# Tail terminator minibinder: interface notes

Target: Tail terminator, from Micrococcaceae

Target sequence: MSATTDLLEGIARQLHTAGIGVYNPDGVYTPEQVGIVLKVVPASPDRVIVLNVYTPGAADNPDQPLSTTAVQVRTRGRANKPFDTDETLDAVNTLLQGQEQYRYGTVQALAVTRTSSVPLGQDGNKRFEHADNYYVDVELPPTLHRQ

Starting binder sequence: SPNYSDDEAQEILVKLFRKYDSDDLLNLAFILAPIKEKESKGIKFSRRQAAGTLKEIRMYFEKSKEIKDEEDRELAQGVIPIMMDRVEELAESN

Backbone model:
Amino acid sequence: MSATTDLLEGIARQLHTAGIGVYNPDGVYTPEQVGIVLKVVPASPDRVIVLNVYTPGAADNPDQPLSTTAVQVRTRGRANKPFDTDETLDAVNTLLQGQEQYRYGTVQALAVTRTSSVPLGQDGNKRFEHADNYYVDVELPPTLHRQ
Amino acid sequence: SPNYSDDEAQEILVKLFRKYDSDDLLNLAFILAPIKEKESKGIKFSRRQAAGTLKEIRMYFEKSKEIKDEEDRELAQGVIPIMMDRVEELAESN
Repeated sequence: MSATTDLLEGIARQLHTAGIGVYNPDGVYTPEQVGIVLKVVPASPDRVIVLNVYTPGAADNPDQPLSTTAVQVRTRGRANKPFDTDETLDAVNTLLQGQEQYRYGTVQALAVTRTSSVPLGQDGNKRFEHADNYYVDVELPPTLHRQ
Repeated sequence: SPNYSDDEAQEILVKLFRKYDSDDLLNLAFILAPIKEKESKGIKFSRRQAAGTLKEIRMYFEKSKEIKDEEDRELAQGVIPIMMDRVEELAESN
């Protein structure tokens, strides 16, 4: 019910529409899908995109009419397939990097930039994980004193 | 205390993240990435950015005291002050 929810669901649907993965929050994912989920890393399917938000320590500028939100794009591949995550993250980067003036529900995203890429090794089932962090500059809502 | 490169610090944080499944350790790895980028490009943190970043890193230092394994706790406690030092070195002077 928040700007965070609109941002994460909006990105999830954007990735789905682009064919990068399947966002099915009320359903069951098949083993052949790249499942897009929010916040919680699921046991299945093997290939997932997990979207989350954190507040970056380095992004604060109180004098601008925007705030910066960090969106973590965490991916997992099939067991013993180390390049599944690279393929997925390349597709995500092609869609998101440099995007300007895009609306995610109530959130106006002024700019989207990948700021980091961190290999996470393998989980307990030999599935490689890799995470990219995107800074999303979000337009501050208008007030009586600021447009 | 140990002197880790940025790449060694990242490897330590990811290894500990995998062992403990800790979002805190993963978030530290994400904080280290902009430190590495600014260092490599000769770019500074603004004073406000440095203060915010240091505050977040200090919180994770306090949480690292809860790591039960002595060797792992020492690894985390070796990396975290190095990150703080790098932020201070990369902060804009007055």

No binding has been measured here: the structures and every effect on affinity are a model's predictions.

## Helix 2 beside V118

With A29L, the overall complex seems much more tightly bound, according to the model. Residue 29 sits on the binder's helix 2, where the original alanine only grazes the target's V118. L29 packs against that valine, probably because its larger nonpolar side chain offers more surface to a nonpolar neighbor. Nearby, the binder's F17 now packs on the target's R74, D21 forms a salt bridge with R74, and N27 hydrogen-bonds to Q72, while R18 loses its packing on L120. A29L joins the baseline.

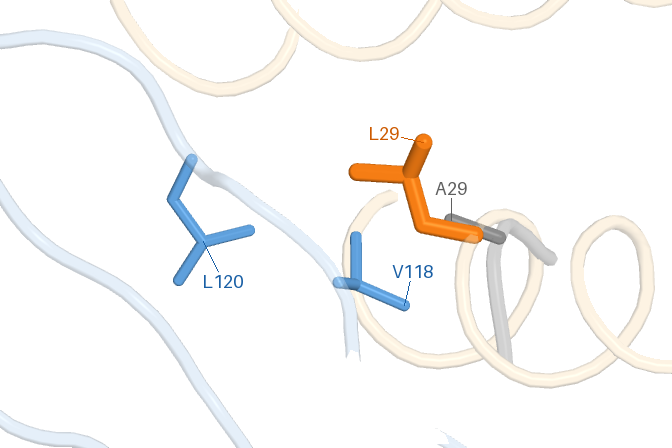
Close-up of A29L, with the old side chain in gray, the new one in orange, and the target's V118 and L120 in blue. These views use one predicted model apiece and draw its polar contacts as dashes; the description keeps to bonds found in a majority of the models.

## Helix 3 beside G57

With E56V in place, predicted binding falls sharply. E56, on the binder's helix 3, makes a hydrogen bond to the backbone of the target's G57; V56 merely brushes that glycine. The likely reason is that valine's nonpolar side chain cannot hydrogen-bond. The binder's S46, R48 and Q49 also lose contacts with the target's D60, and a new contact between F30 and Y54 doesn't make up for it in the prediction. The baseline keeps E56.

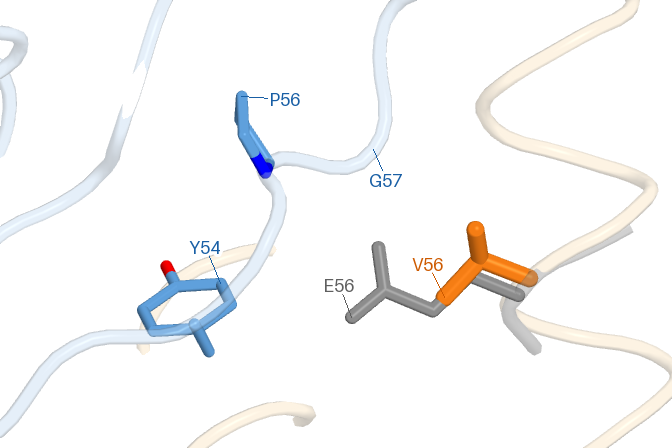
Close-up of E56V, with the target's Y54, P56 and G57.

## Contacts spread over the three helices

With R18Y + F30Y + S46G + E56P installed, the binder is expected to prove a far inferior one. In the baseline, R18 on helix 1 forms a salt bridge with the target's E129 and hydrogen bonds to the backbone of L120 and Q122. F30 on helix 2 packs across Q72, V118, A131, D132 and N133, S46 in a loop hydrogen-bonds to D60, and E56 holds G57. The model finds no reliable placement for the variant, so the new contacts can't be read. Losing the positive charge at position 18 may contribute, but the four mutations can't be separated. None is kept.

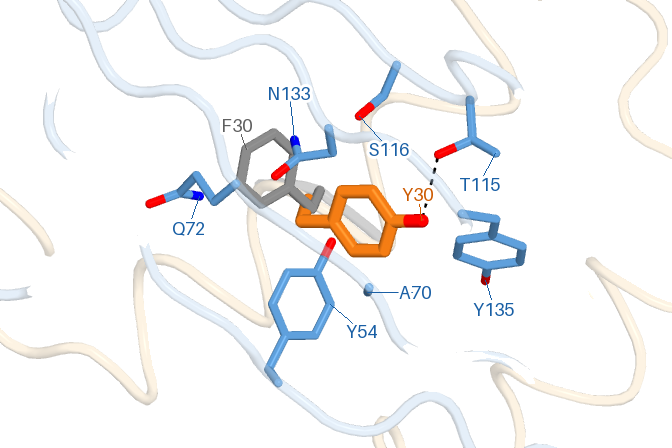
Close-up of F30Y, with the target's Y54, A70, Q72, T115, S116, N133 and Y135.

Let's talk about F17K + R18Q + A33E + Q49M. Together they hurt binding to the target badly, in the model's estimate. F17 and R18 are neighbors on helix 1: F17 packs on the target's R74 and L120, and R18 reaches E129. A33 on helix 2 lightly touches S116 and V118, and Q49 on helix 3 packs on A58 and D60. The variant's position on the target is too uncertain to show what replaces these contacts. F17K puts a positive charge near the positive R74, a plausible source of repulsion, though the loss belongs to the whole group. The baseline is unchanged.

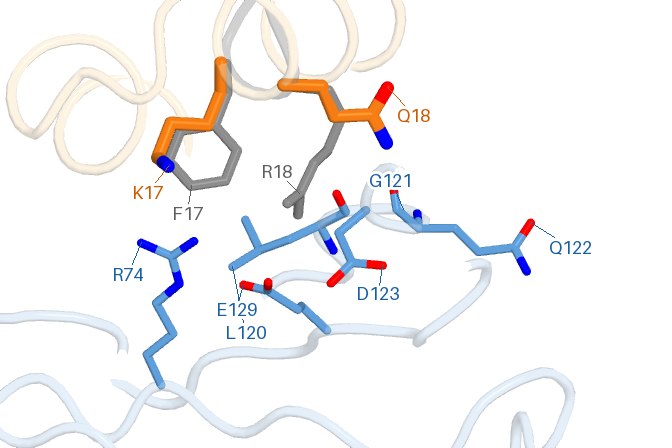
Close-up of F17K and R18Q, laid onto the earlier design's pose, with the target's R74, L120, G121, Q122, D123 and E129.

## The loop before helix 2, near R74

For the D21A variant, the predicted binding affinity declines steeply. D21 lies in the loop between the binder's helices 1 and 2 and forms a salt bridge with the target's R74. A21 has no steady contact with the target, as might be expected of a small side chain without a charge. The change is felt elsewhere too: R18 loses its hydrogen bond to the backbone of Q122 and its packing on D123, and S46 loses its hydrogen bond to D60. D21 stays in the baseline.

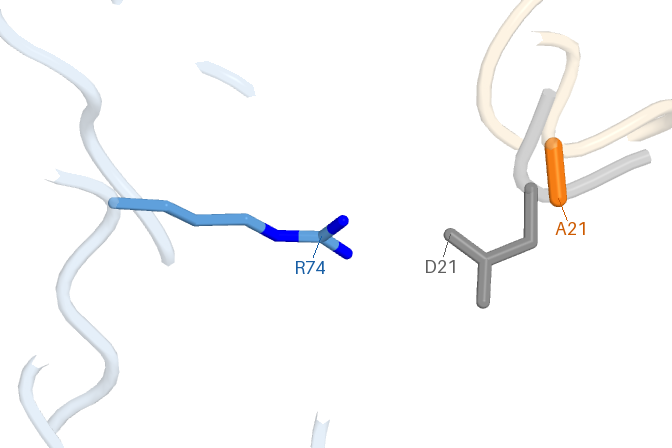
Close-up of D21A, with the target's R74.

With D21Q + A33I + P34D + R48E, the overall complex seems much more loosely bound in the prediction. Q21 still hydrogen-bonds to the target's R74, but the salt bridge is gone. On helix 2, I33 gains packing on V118, while D34 loses P34's faint contact with S116. On helix 3, R48 packs on D60 and P62, and E48 has no steady contact. A negative side chain near the negative D60 is a poor match, which may be part of the problem. The individual contributions remain unknown, and the baseline carries on without these mutations.

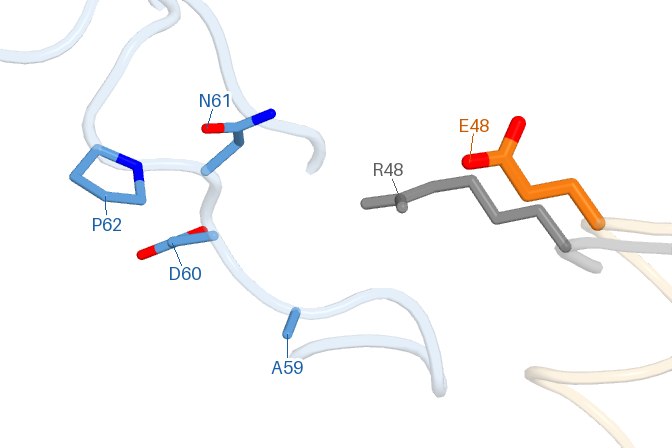
Close-up of R48E, with the target's A59, D60, N61 and P62.

## Helices 1 and 2 around L120 and E129

With R18I + D23L + L26D + L29F in place, binding falls a long way, by the model's reckoning. The baseline's R18 serves E129 and the backbone of L120 and Q122, L26 on helix 2 packs on the target's L120, and L29 packs on V118. D23, at the start of helix 2, only skims N52. No dependable pose emerges for the variant. L26D would set a charged side chain against a nonpolar leucine, a probable handicap, but it can't be singled out from the other three. All four are dropped.

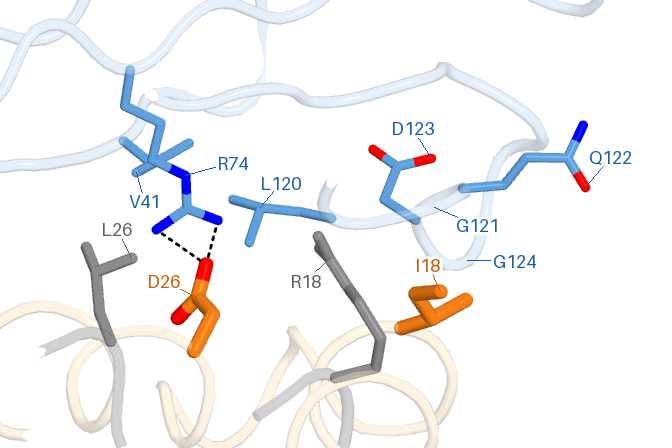
Close-up of R18I and L26D, with the target's V41, R74, L120, G121, Q122, D123 and G124.

With R18S + Q49E + T53K + E56Q installed, the binder will, on the computed evidence, prove a greatly inferior one. R18 and E56 supply hydrogen bonds to the target's backbone, at L120 and Q122 and at G57 respectively. Q49 packs on A58 and D60, and T53, also on helix 3, lightly touches G57 and A58. How the variant would sit is unclear. Serine is short and uncharged, so it presumably can't replace R18's salt bridge with E129; how much the helix 3 mutations add is unknown. The baseline remains in place.

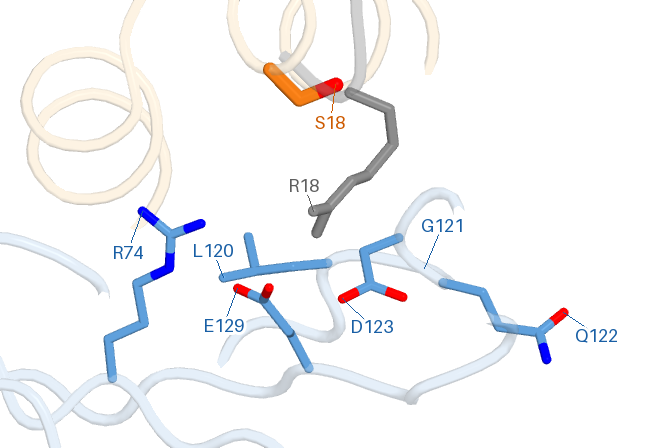
Close-up of R18S, laid onto the earlier design's pose, with the target's R74, L120, G121, Q122, D123 and E129.

Let's talk about F17W + L26Q + F30L + R48Y. The set is predicted to hurt binding to the target severely. Three of these positions provide nonpolar packing: F17 on R74 and L120, L26 on L120, and F30 across Q72, V118, A131, D132 and N133. R48 packs on D60 and P62 from helix 3. The model can't settle where the variant binds. L26Q places a polar side chain against the target's L120, which may weaken that contact, but the result doesn't isolate it. Nothing is carried forward.

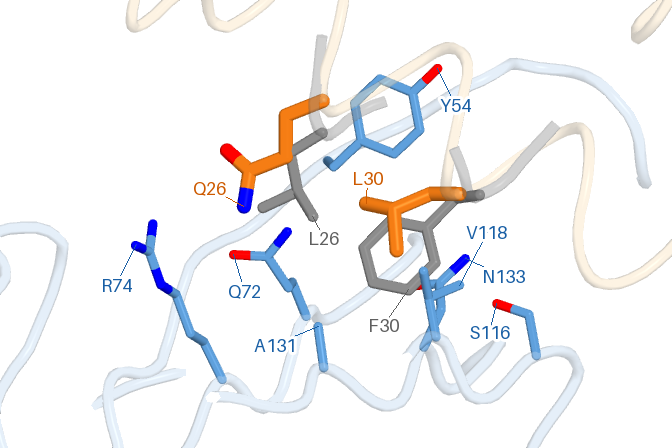
Close-up of L26Q and F30L, with the target's Y54, Q72, R74, S116, V118, A131 and N133.

For the R18T + L29Y + R48E + T53V variant, the binding affinity declines heavily in the prediction. The baseline has R18 paired with the target's E129, L29 packed on V118, R48 on D60 and P62, and T53 just reaching G57 and A58. The modelled pose is too unsure to give new contacts. Threonine carries no charge to pair with E129, a likely weakness, yet L29Y, R48E and T53V could each matter as well. The baseline holds.

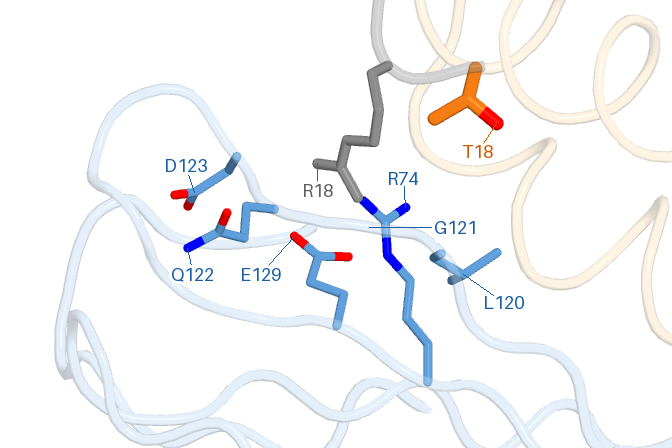
Close-up of R18T, laid onto the earlier design's pose, with the target's R74, L120, G121, Q122, D123 and E129.

## From P119 to Y135, and the D60 edge

With Q10H + P34Q + E37L + R48K, the overall complex seems far more tightly bound, as modelled. On helix 1, Q10 hardly meets the target's P119, whereas H10 packs on it. On helix 2, P34 just touches S116, whereas Q34 hydrogen-bonds to Y135, something proline's side chain can't do. Position 37 has no steady target contact before or after, and K48 gives up R48's packing on D60 and P62. F30 gains packing on S116, while S46 loses its hydrogen bond to D60. The new contacts at 10 and 34 may help, but the credit can't be divided. All four mutations enter the baseline, alongside A29L.

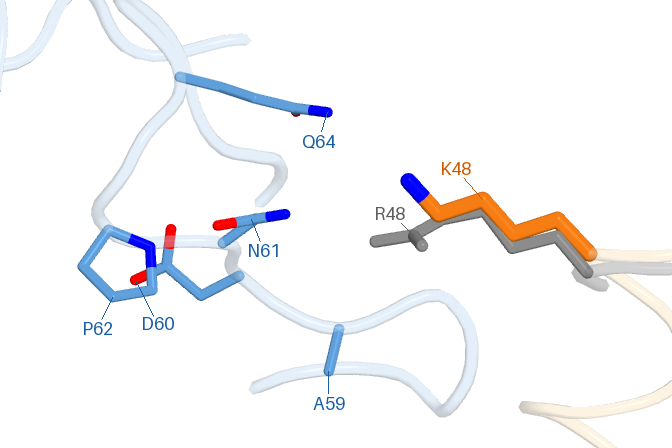
Close-up of R48K, with the target's A59, D60, N61, P62 and Q64.

With V14S + F17Y + D21W + F30L in place, binding falls drastically, the model predicts. V14 and F17 on helix 1 both pack on the target's L120, D21 pairs with R74, and F30 now covers Q72, S116, V118, A131, D132 and N133, with its own backbone hydrogen-bonded to S116. The variant has no trustworthy pose. D21W removes the negative charge facing R74, a probable cost, though any of the other three may share the blame. The baseline is kept.

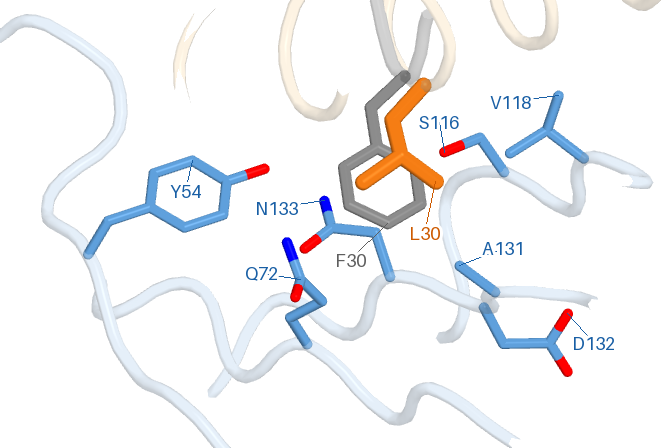
Close-up of F30L, with the target's Y54, Q72, S116, V118, A131, D132 and N133.

## Helix 2 beside Q72, and its neighbors

With D23Q installed, the binder is predicted to prove an inferior one, by a plain margin. D23, at the start of helix 2, barely reaches the target's N52 and Q72. Q23 gains a hydrogen bond to Q72, while F30, further along the helix, loses its packing on S116. That loss may matter, but the contacts don't fully explain why the variant scores below the baseline despite its new bond. D23 stays.

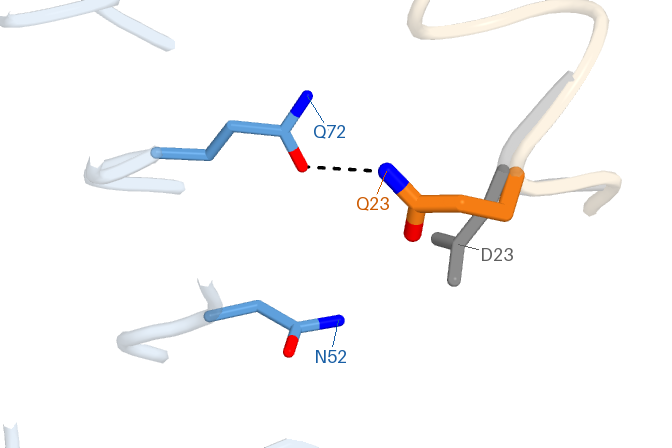
Close-up of D23Q, with the target's N52 and Q72.

Let's talk about H10E + F17A + N27I + Q34F. In the model, the combination hurts binding to the target greatly. It replaces H10, which packs on P119; F17, which packs on R74 and L120; N27, which packs on Y54 and hydrogen-bonds to Q72; and Q34, which hydrogen-bonds to Y135. The variant's pose is not reliable enough to describe. Isoleucine and phenylalanine side chains can't hydrogen-bond, so the links to Q72 and Y135 are probably lost, but no single mutation can be held responsible. The baseline does not change.

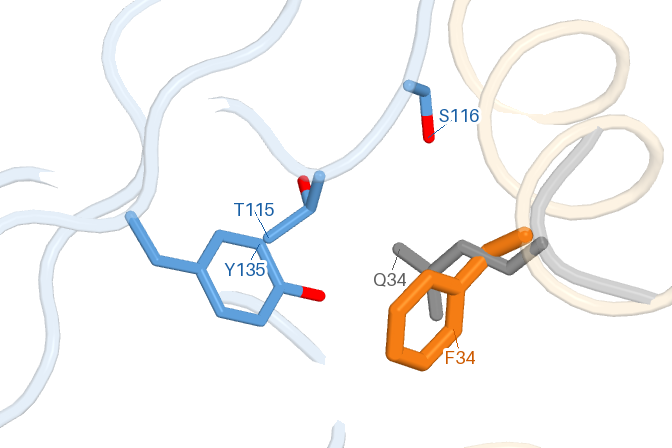
Close-up of Q34F, laid onto the earlier design's pose, with the target's T115, S116 and Y135.

## Helix 3 and the G57 backbone

For the E56Y variant, the predicted binding affinity declines by a wide margin. E56 both packs on the target's G57 and hydrogen-bonds to its backbone; Y56 does neither steadily. The bulky aromatic ring seems a poor substitute for glutamate's compact, charged end here. On helix 2, L26 gains packing on Q72, but F30 loses its contact with S116. E56 remains in the baseline.

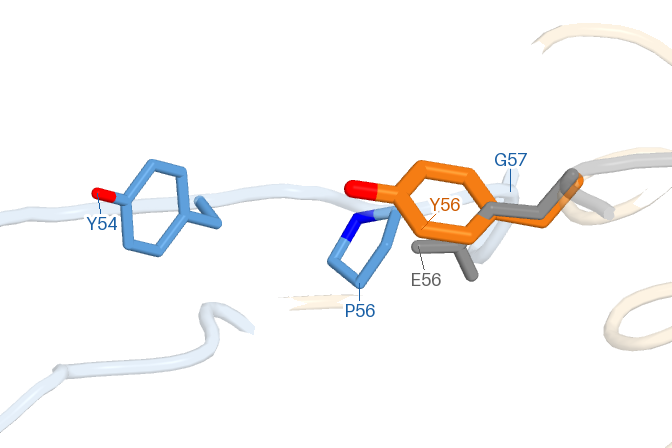
Close-up of E56Y, with the target's Y54, P56 and G57.

## The middle of helix 2, near S116 and V118

With F30N, the overall complex seems far more loosely bound, in the model's view. F30 packs on six target residues, from Q72 and S116 to N133. N30 keeps only N133, which it packs on and hydrogen-bonds to. A small polar side chain probably can't replace the broad nonpolar contact of an aromatic ring. N27 also loses its hydrogen bond to Q72 and E56 its packing on G57, while L26 gains packing on Q72. The baseline retains F30.

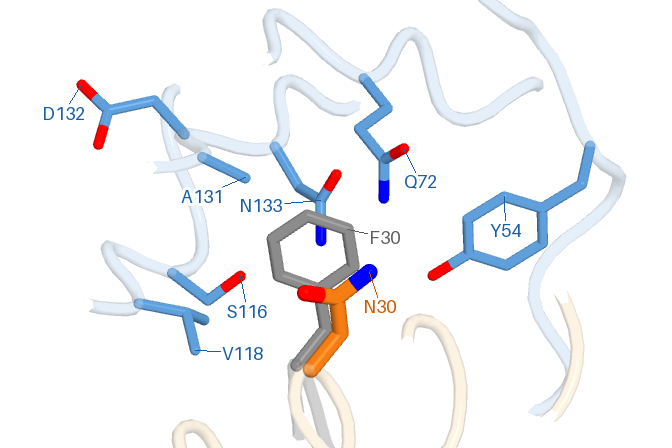
Close-up of F30N, with the target's Y54, Q72, S116, V118, A131, D132 and N133.

With A33M in place, binding stays about level in the prediction. A33 lightly touches the target's S116, S117 and V118; M33 packs on V118, as a longer nonpolar side chain plausibly would. H10 also gains a hydrogen bond to the backbone of P119. The contacts don't show why these additions bring no predicted gain. The mutation isn't adopted, and A33 stays.

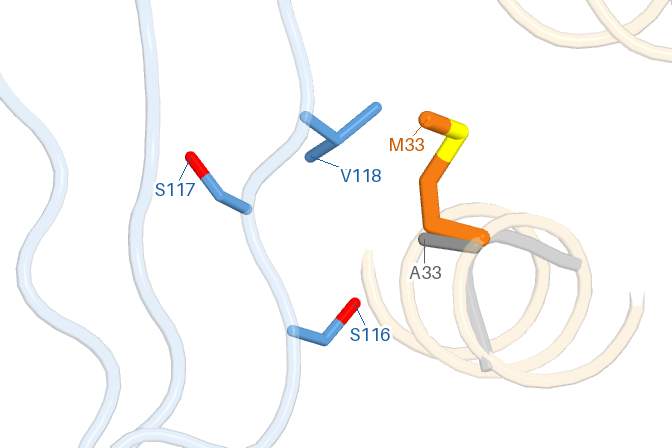
Close-up of A33M, with the target's S116, S117 and V118.

## The resulting design

The best design carries Q10H + A29L + P34Q + E37L + R48K and is predicted to bind far better than the starting one.

Final binder sequence: SPNYSDDEAHEILVKLFRKYDSDDLLNLLFILAQIKLKESKGIKFSRKQAAGTLKEIRMYFEKSKEIKDEEDRELAQGVIPIMMDRVEELAESN

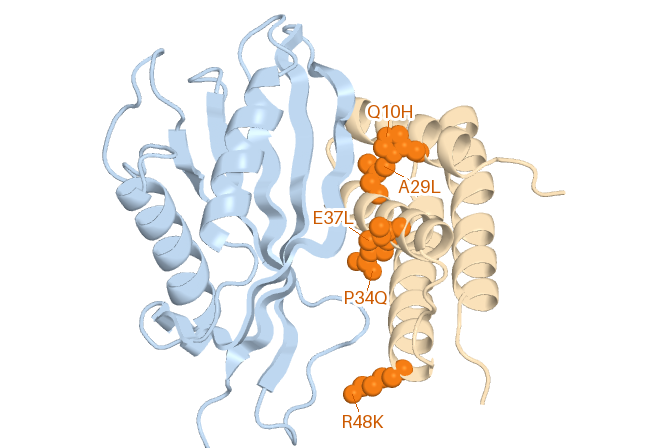
The whole final complex, with the target in pale blue, the binder in pale orange, and the side chains that differ from the start as orange spheres.

## What this target wants from a binder

The predictions favor a nonpolar center flanked by well-placed charges. On helix 2, position 29 wants a leucine to cover the target's V118, and position 30 wants phenylalanine: asparagine fails there alone, while tyrosine and leucine fail only within groups. V14, F17 and L26 supply nonpolar packing around L120. Their replacements all do badly, but always in company, so keeping them is prudent rather than proven.

Among the charged positions, D21 is best left as an aspartate facing R74, since alanine alone is costly. E56 should keep its hydrogen bond to the G57 backbone; valine and tyrosine each fail there on their own. R18 pairs with E129 despite sitting near the like-charged R74. Every group that replaces it fares much worse, though none tests it alone.

H10 and Q34 add contacts with P119 and Y135, but they arrive together with E37L and R48K, so their separate value is open. Position 33 accepts methionine without a predicted gain, and D23 is better left alone than changed to glutamine. The things to avoid are losing the charges at 21 and 56, putting a small polar side chain at 30, and assuming that one new contact must improve binding.